Nanobody mutations against an HPt domain protein

The target is an HPt domain-containing protein from Eggerthia catenaformis.

Target sequence: MNKYEQHGINYQEAMNRFFQDEDLYVSFLKKFPNDPSYNELIHALNKHDFVHAFEAAHKLKGVTGNLSLKTLYSNVCILVEELRCQNNTDYDRLMKPITSSYLKIIDFIHTL

Starting nanobody, numbered sequentially along the chain: EVQLVESGGGLVQAGGSLRLSCVASGILDDNSILAWYRQPPGNERDWVATIDSKRTAYADSVKGRFTVSRDNAKNTLYLQMNSLEPEDTATYYCWDMGRDIWGQGTLVTVSS

Folding the sequences together gives this model.
Amino acid sequence: MNKYEQHGINYQEAMNRFFQDEDLYVSFLKKFPNDPSYNELIHALNKHDFVHAFEAAHKLKGVTGNLSLKTLYSNVCILVEELRCQNNTDYDRLMKPITSSYLKIIDFIHTL
Amino acid sequence: EVQLVESGGGLVQAGGSLRLSCVASGILDDNSILAWYRQPPGNERDWVATIDSKRTAYADSVKGRFTVSRDNAKNTLYLQMNSLEPEDTATYYCWDMGRDIWGQGTLVTVSS
């Protein structure tokens, strides 16, 4: 298992999409820490602003899917559906795996 | 603001052909990386093809049957689909990878 797969990335999917060009993929991956969606999501949930929470989570889902961040993507998908349906649920509990996988991928990107 | 609009979807018999278009409202440049995705009914979006200024890449399931191209003068991304199979039935989306912008989708139905 290569270093990308060890950190929750679907590496074959990424390479298929990025012309088997690892340097190109890494260049897009390095932009991910600058994406504001995670912080916007945290801020919106703290204010109980579920409309903006949905928008931020949906953006985060898109960007994580585009970069093949499979673990974080999967966790965000669950939250997006709960917010879309306006379900009365424990969003703090859903955020725990999101925050954990987000921080892990940020740390990994900084090693590159 | 860049927007993407897909068109060209419809009903087609197995073995047939269809050409999808994706018109961008903004200017596509040499740094643009564009993609086609598809979402079969009841399933997740699957990657189909990626194109930049010089390179193309295809999912194994569509290689040899689908051709992605772009016309920067018309700000348009194309997907030529030949030898269509019922498994190709899906809503097809275009995506601007760098801007993280999706179109609204166009439905392709392939009948047996």

All structures and binding effects described here are computed predictions, not laboratory measurements.

What does Ala57Leu, in the nanobody's CDR2, do to the starting design?

Result: It gives a predicted loss. Ala57 rests against the target's Phe19, whereas the leucine mutant cannot be placed reliably on the target. There may be little room for a longer side chain. The starting design remains the current lead.

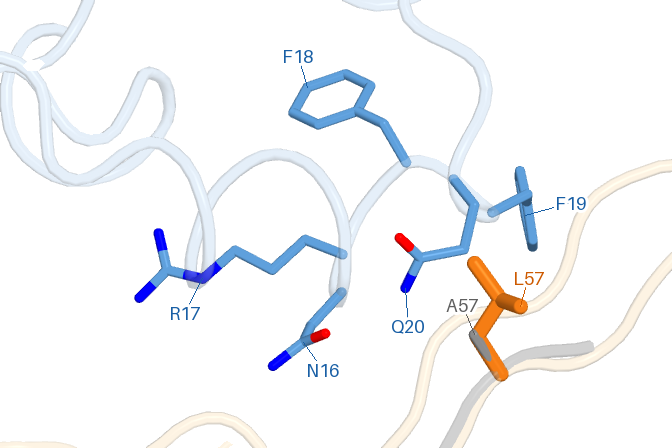
Ala57Leu overlaid on the earlier pose near target Arg17, Phe18 and Phe19, with the old side chain gray, the new one orange and target residues blue. Throughout, dashed lines are the polar contacts of just the one model drawn; only those that persist from model to model count as bonds in the text.

How does Ala57Ile fare?

Result: This mutant scores below the current lead. Alanine's contact with target Phe19 gives way to an uncertain binding pose. Isoleucine and leucine branch differently, so their shared bulk is the likelier problem.

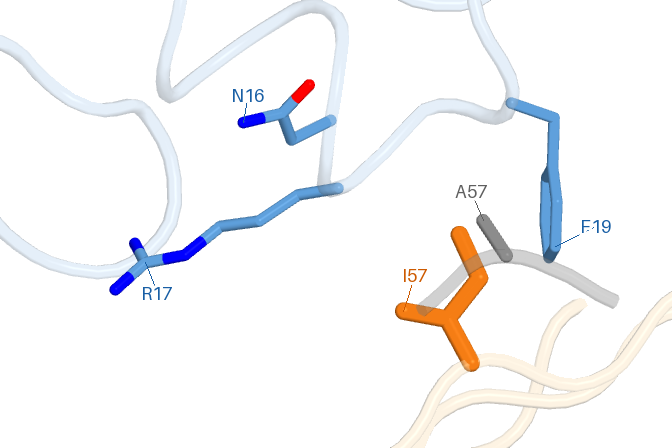
Ala57Ile beside target Asn16, Arg17 and Phe19.

What follows from Arg55Asn, also in CDR2?

Result: The outcome is a predicted loss. Arg55 lies against target Phe19 and forms a salt bridge with target Asp21. Short, neutral asparagine offers neither the reach nor the charge, which may explain why no dependable pose emerges.

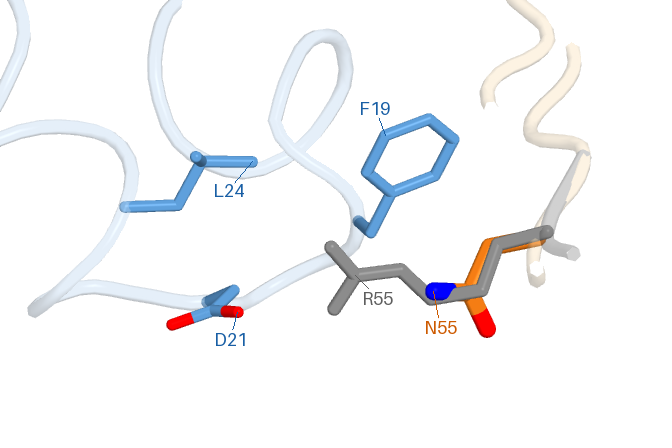
Arg55Asn overlaid on the earlier pose near target Phe19, Asp21 and Leu24.

What is the effect of Gly98Asn in CDR3?

Result: A large predicted gain makes this the current lead. Glycine only grazes target Phe28, and asparagine only grazes Phe28 and Lys31. Elsewhere, binder Glu44 gains a salt bridge to target Lys61, while hydrogen bonds from binder Tyr37 to target Arg17 and binder Asp100 to target Asn66 disappear. The local contacts explain little, though replacing flexible glycine may reseat the loop.

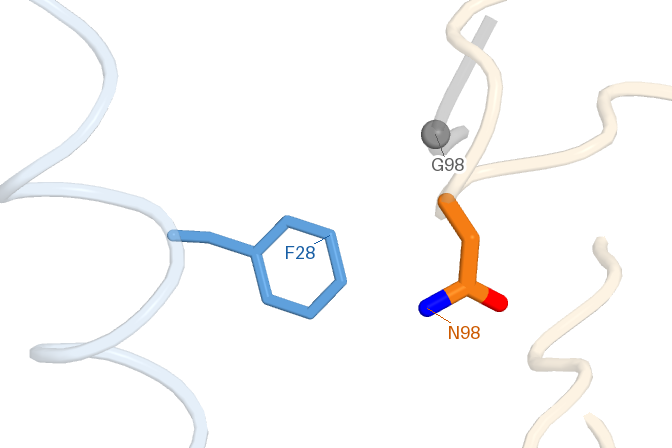
Gly98Asn beside target Phe28.

How do Ile33Trp in CDR1 and Asn98Tyr perform together?

Result: The mutant scores far below the current lead. Ile33 sits against target Leu24 and Phe28, and Asn98 brushes that same Phe28. With both enlarged, the pose becomes unreliable. Crowding is plausible, but neither mutation can be singled out.

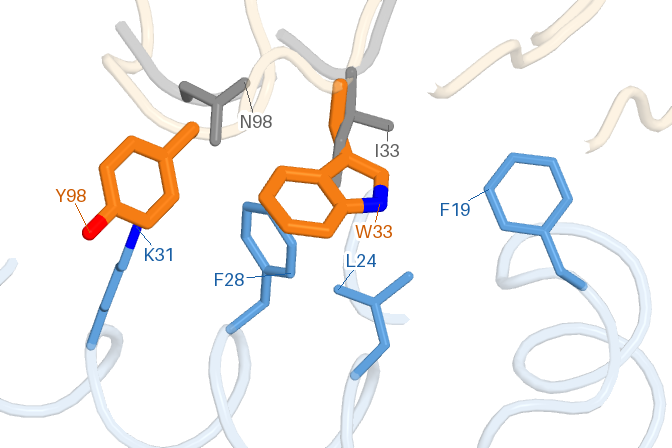
Ile33Trp and Asn98Tyr with target Phe19, Leu24, Phe28 and Lys31.

What happens when Asp29Ser in CDR1 accompanies Met97Phe in CDR3?

Result: The pair brings a predicted gain, and both mutations enter the current lead. Position 29 has no consistent target contact before or after. Phe97 keeps methionine's contacts with target Phe18 and Phe28 and adds Asn66. Binder Tyr37 now also lies against Asn66, and Asn98 settles onto Phe28. An aromatic ring plausibly suits this aromatic patch, although the two mutations are not tested separately.

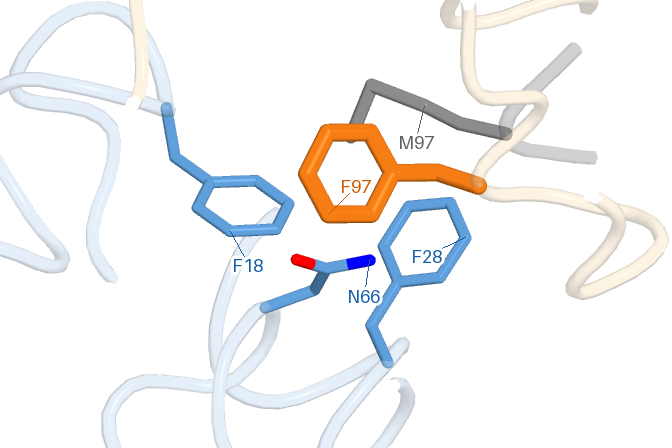
Met97Phe with target Phe18, Phe28 and Asn66.

Where does Asp52Glu, in CDR2, leave the design?

Result: It scores below the current lead. Both acids touch target Phe19, and the charge is unchanged, so the contacts do not account for the difference.

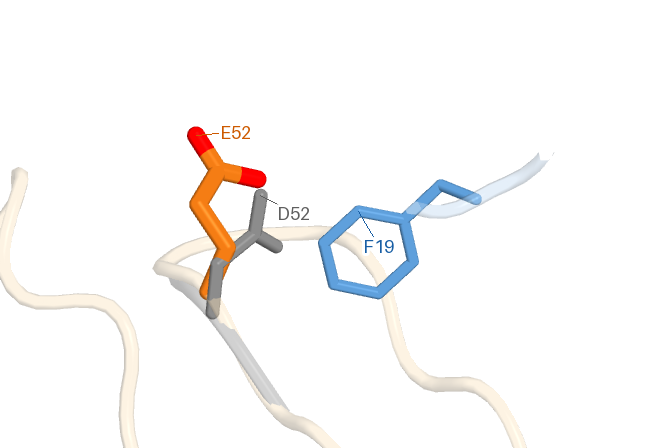
Asp52Glu beside target Phe19.

What if Asp52Glu is combined with Asn98Tyr?

Result: The predicted loss is large. Glu52 still touches target Phe19, while Tyr98 keeps the Phe28 contact and adds packing and a hydrogen bond with target Lys31. However, binder Thr50 loses its hydrogen bond to the target's Arg17 backbone, and binder Tyr37 leaves Asn66. A like-charge approach between binder Glu44 and target Glu81 also disappears. Since Asp52Glu alone costs less, tyrosine probably adds to the loss, perhaps by shifting the binder.

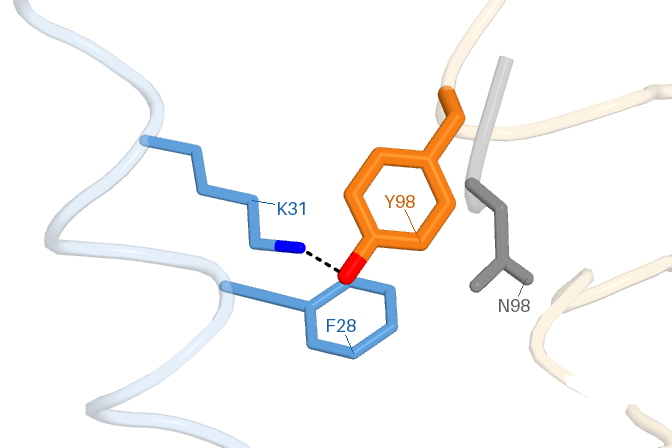
Asn98Tyr with target Phe28 and Lys31.

How does Ile33Trp paired with Ala57Ile compare?

Result: This mutant falls far below the current lead in the prediction. Ile33 normally meets target Leu24 and Phe28, and Ala57 meets Phe19, but the mutant has no trustworthy pose. Ala57Ile is already unfavorable in the starting design, leaving tryptophan's share uncertain.

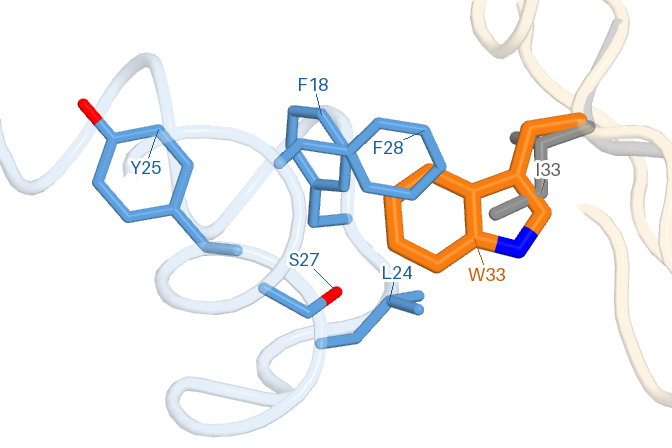
Ile33Trp overlaid on the earlier pose near target Phe18, Leu24 and Phe28.

What do Phe97Leu and Asn98Val do to CDR3?

Result: Together they produce a large predicted loss. Leu97 retains target Phe18 and Phe28 but no longer reaches Asn66, and Val98 only skims Phe28. Binder Tyr37 also loses Asn66, and binder Glu44 parts from both its salt-bridge partner Lys61 and the like-charged Glu81. Hydrophobicity alone seems insufficient here, though either mutation could be responsible.

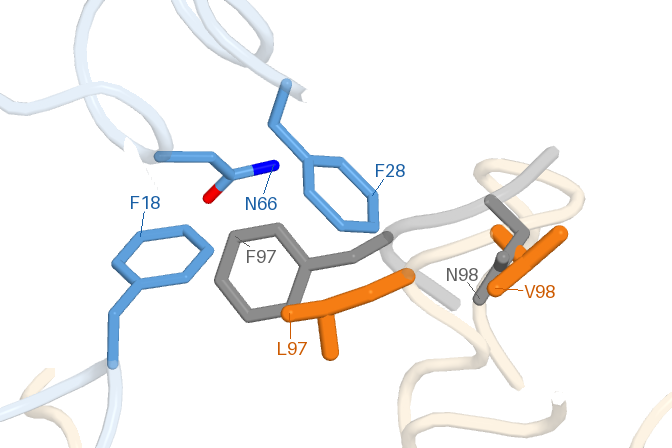
Phe97Leu and Asn98Val with target Phe18, Phe28 and Asn66.

What comes of Ile51Val in CDR2?

Result: The prediction is essentially unchanged, and the current lead keeps isoleucine. Either side chain makes only glancing contact with target Phe19, so removing one carbon probably matters little.

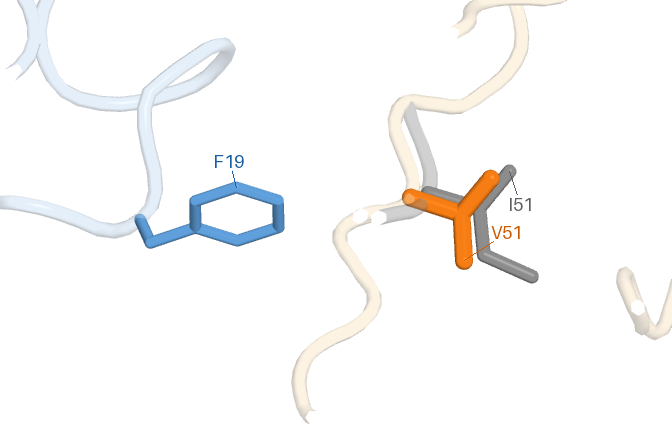
Ile51Val beside target Phe19.

How does the design respond to Asp52Gly with Phe97Ala?

Result: It scores far below the current lead. Gly52 hardly reaches target Phe19, where aspartate makes firm contact. Ala97 keeps target Phe28 but gives up Phe18 and Asn66, and binder Tyr37 loses Asn66 too. Both mutations strip away packing, so their effects cannot be separated here.

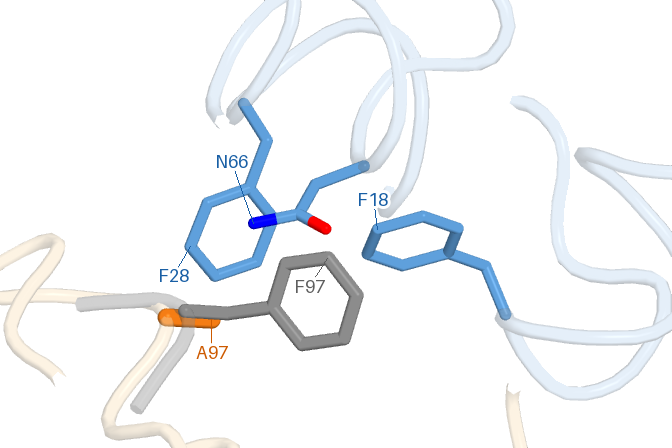
Phe97Ala with target Phe18, Phe28 and Asn66.

What does Asp100Asn change in CDR3?

Result: It delivers a large predicted gain and joins the current lead. Asp100 rests on target Val63 but puts a negative charge close to target Asp35. Asparagine keeps the Val63 contact and hydrogen-bonds to Asp35. A neutral amide of similar size apparently turns repulsion into attraction.

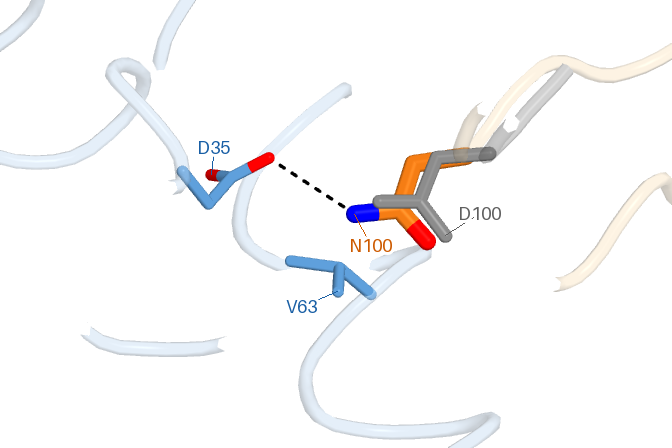
Asp100Asn with target Asp35 and Val63.

What does Phe97Ala do by itself?

Result: A large predicted loss follows. Of the ring's target partners, Phe18, Phe28 and Asn66, alanine retains only Phe28. Binder Tyr37 also loses Asn66, while binder Trp95 and Asn100 both lose Val63. This single mutation suggests that the ring supports its neighbors' contacts as well as making its own.

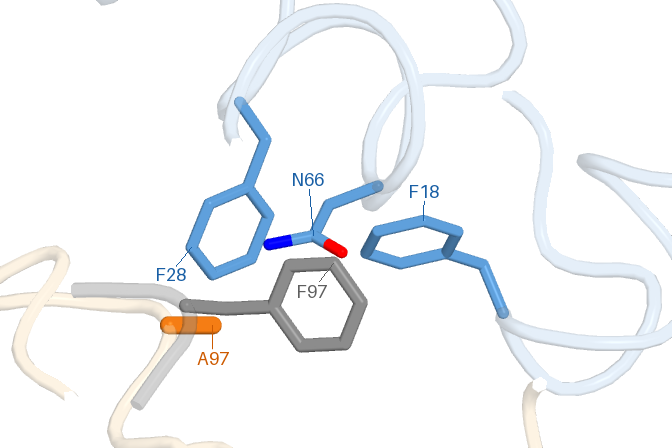
Phe97Ala alone, with target Phe18, Phe28 and Asn66.

How do Trp95Phe and Phe97Glu, both in CDR3, fare together?

Result: The mutant scores far below the current lead. Trp95 spans target Val63 and Asn66, but phenylalanine reaches only Asn66. Glu97 keeps only target Phe28. Binder Tyr37 loses Asn66, and Asn100 loses both Val63 and its hydrogen bond to Asp35. A smaller ring at 95 and a charge beside the target's aromatic patch could each contribute.

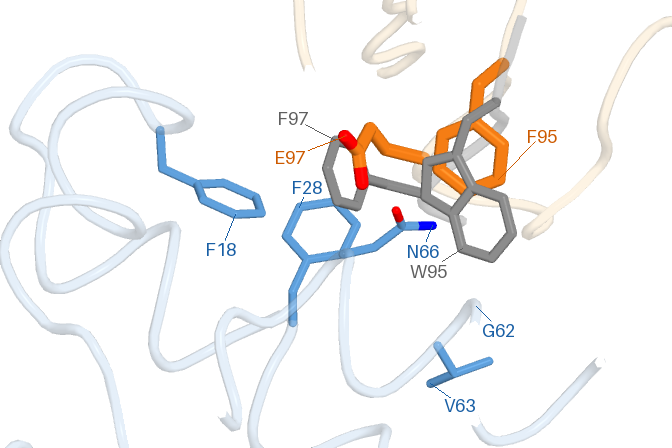
Trp95Phe and Phe97Glu with target Phe18, Phe28, Val63 and Asn66.

What is the outcome of Thr50Trp in CDR2?

Result: It brings a large predicted loss. Thr50 hydrogen-bonds to the target's Arg17 backbone while resting against Phe19. Tryptophan yields no settled pose, perhaps because it is too bulky and lacks threonine's hydroxyl.

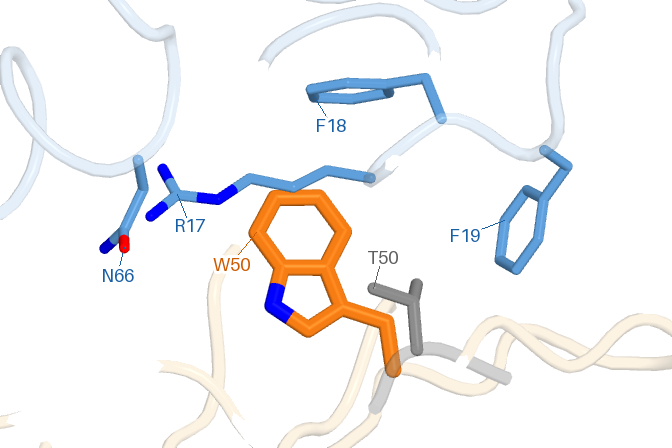
Thr50Trp with target Arg17, Phe18, Phe19 and Asn66.

And what about Thr50Asp?

Result: This mutant scores far below the current lead. Threonine's contacts with target Arg17 and Phe19 again give way to an uncertain pose. Aspartate is small, so bulk cannot explain both substitutions. The position seems to need a compact, neutral side chain that both hydrogen-bonds and packs.

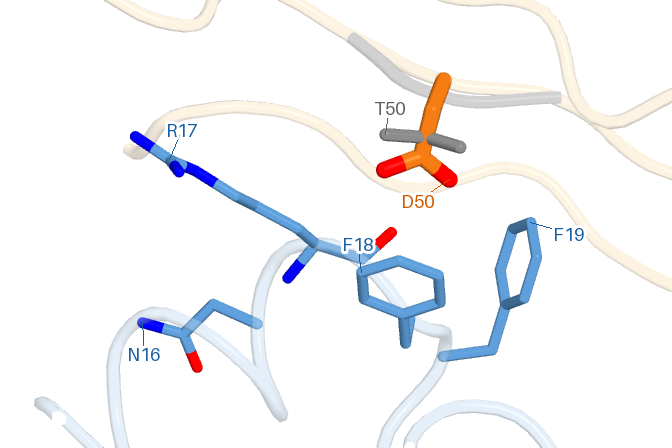
Thr50Asp overlaid on the earlier pose near target Arg17, Phe18 and Phe19.

The best design overall carries Asp29Ser, Met97Phe, Gly98Asn and Asp100Asn. It scores far above the start and has a confidently predicted interface.

Final sequence: EVQLVESGGGLVQAGGSLRLSCVASGILSDNSILAWYRQPPGNERDWVATIDSKRTAYADSVKGRFTVSRDNAKNTLYLQMNSLEPEDTATYYCWDFNRNIWGQGTLVTVSS

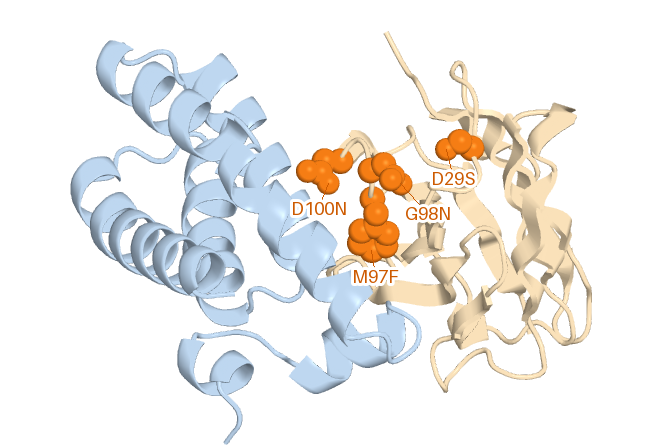
The final complex, with the target pale blue, the binder pale orange and side chains that differ from the start as orange spheres.

For this target, the predictions favor an aromatic ring at binder position 97, against target Phe18, Phe28 and Asn66. Beside it, they favor Asn98 on Phe28 and neutral Asn100 hydrogen-bonding to Asp35. Binder Trp95 covers target Val63 and Asn66, and Ile33 meets Leu24 and Phe28, although these two are varied only alongside other mutations.

Around target Phe19, the predictions favor the original CDR2: Thr50 bonding to the Arg17 backbone, a short acid at 52, a long positive side chain at 55 for Asp21, and small alanine at 57. Framework residues, not varied here, complete the modelled interface, with binder Tyr37 and Trp102 on target Asn66, Trp47 on Asn16 and Arg17, and Glu44 paired with Lys61.

The predictions argue against extra bulk at binder positions 50 and 57, an acid at 50 or facing target Asp35, and trimming away the ring at 97. Large aromatics at 33 and 98 also look unfavorable, though that evidence comes only from double mutants.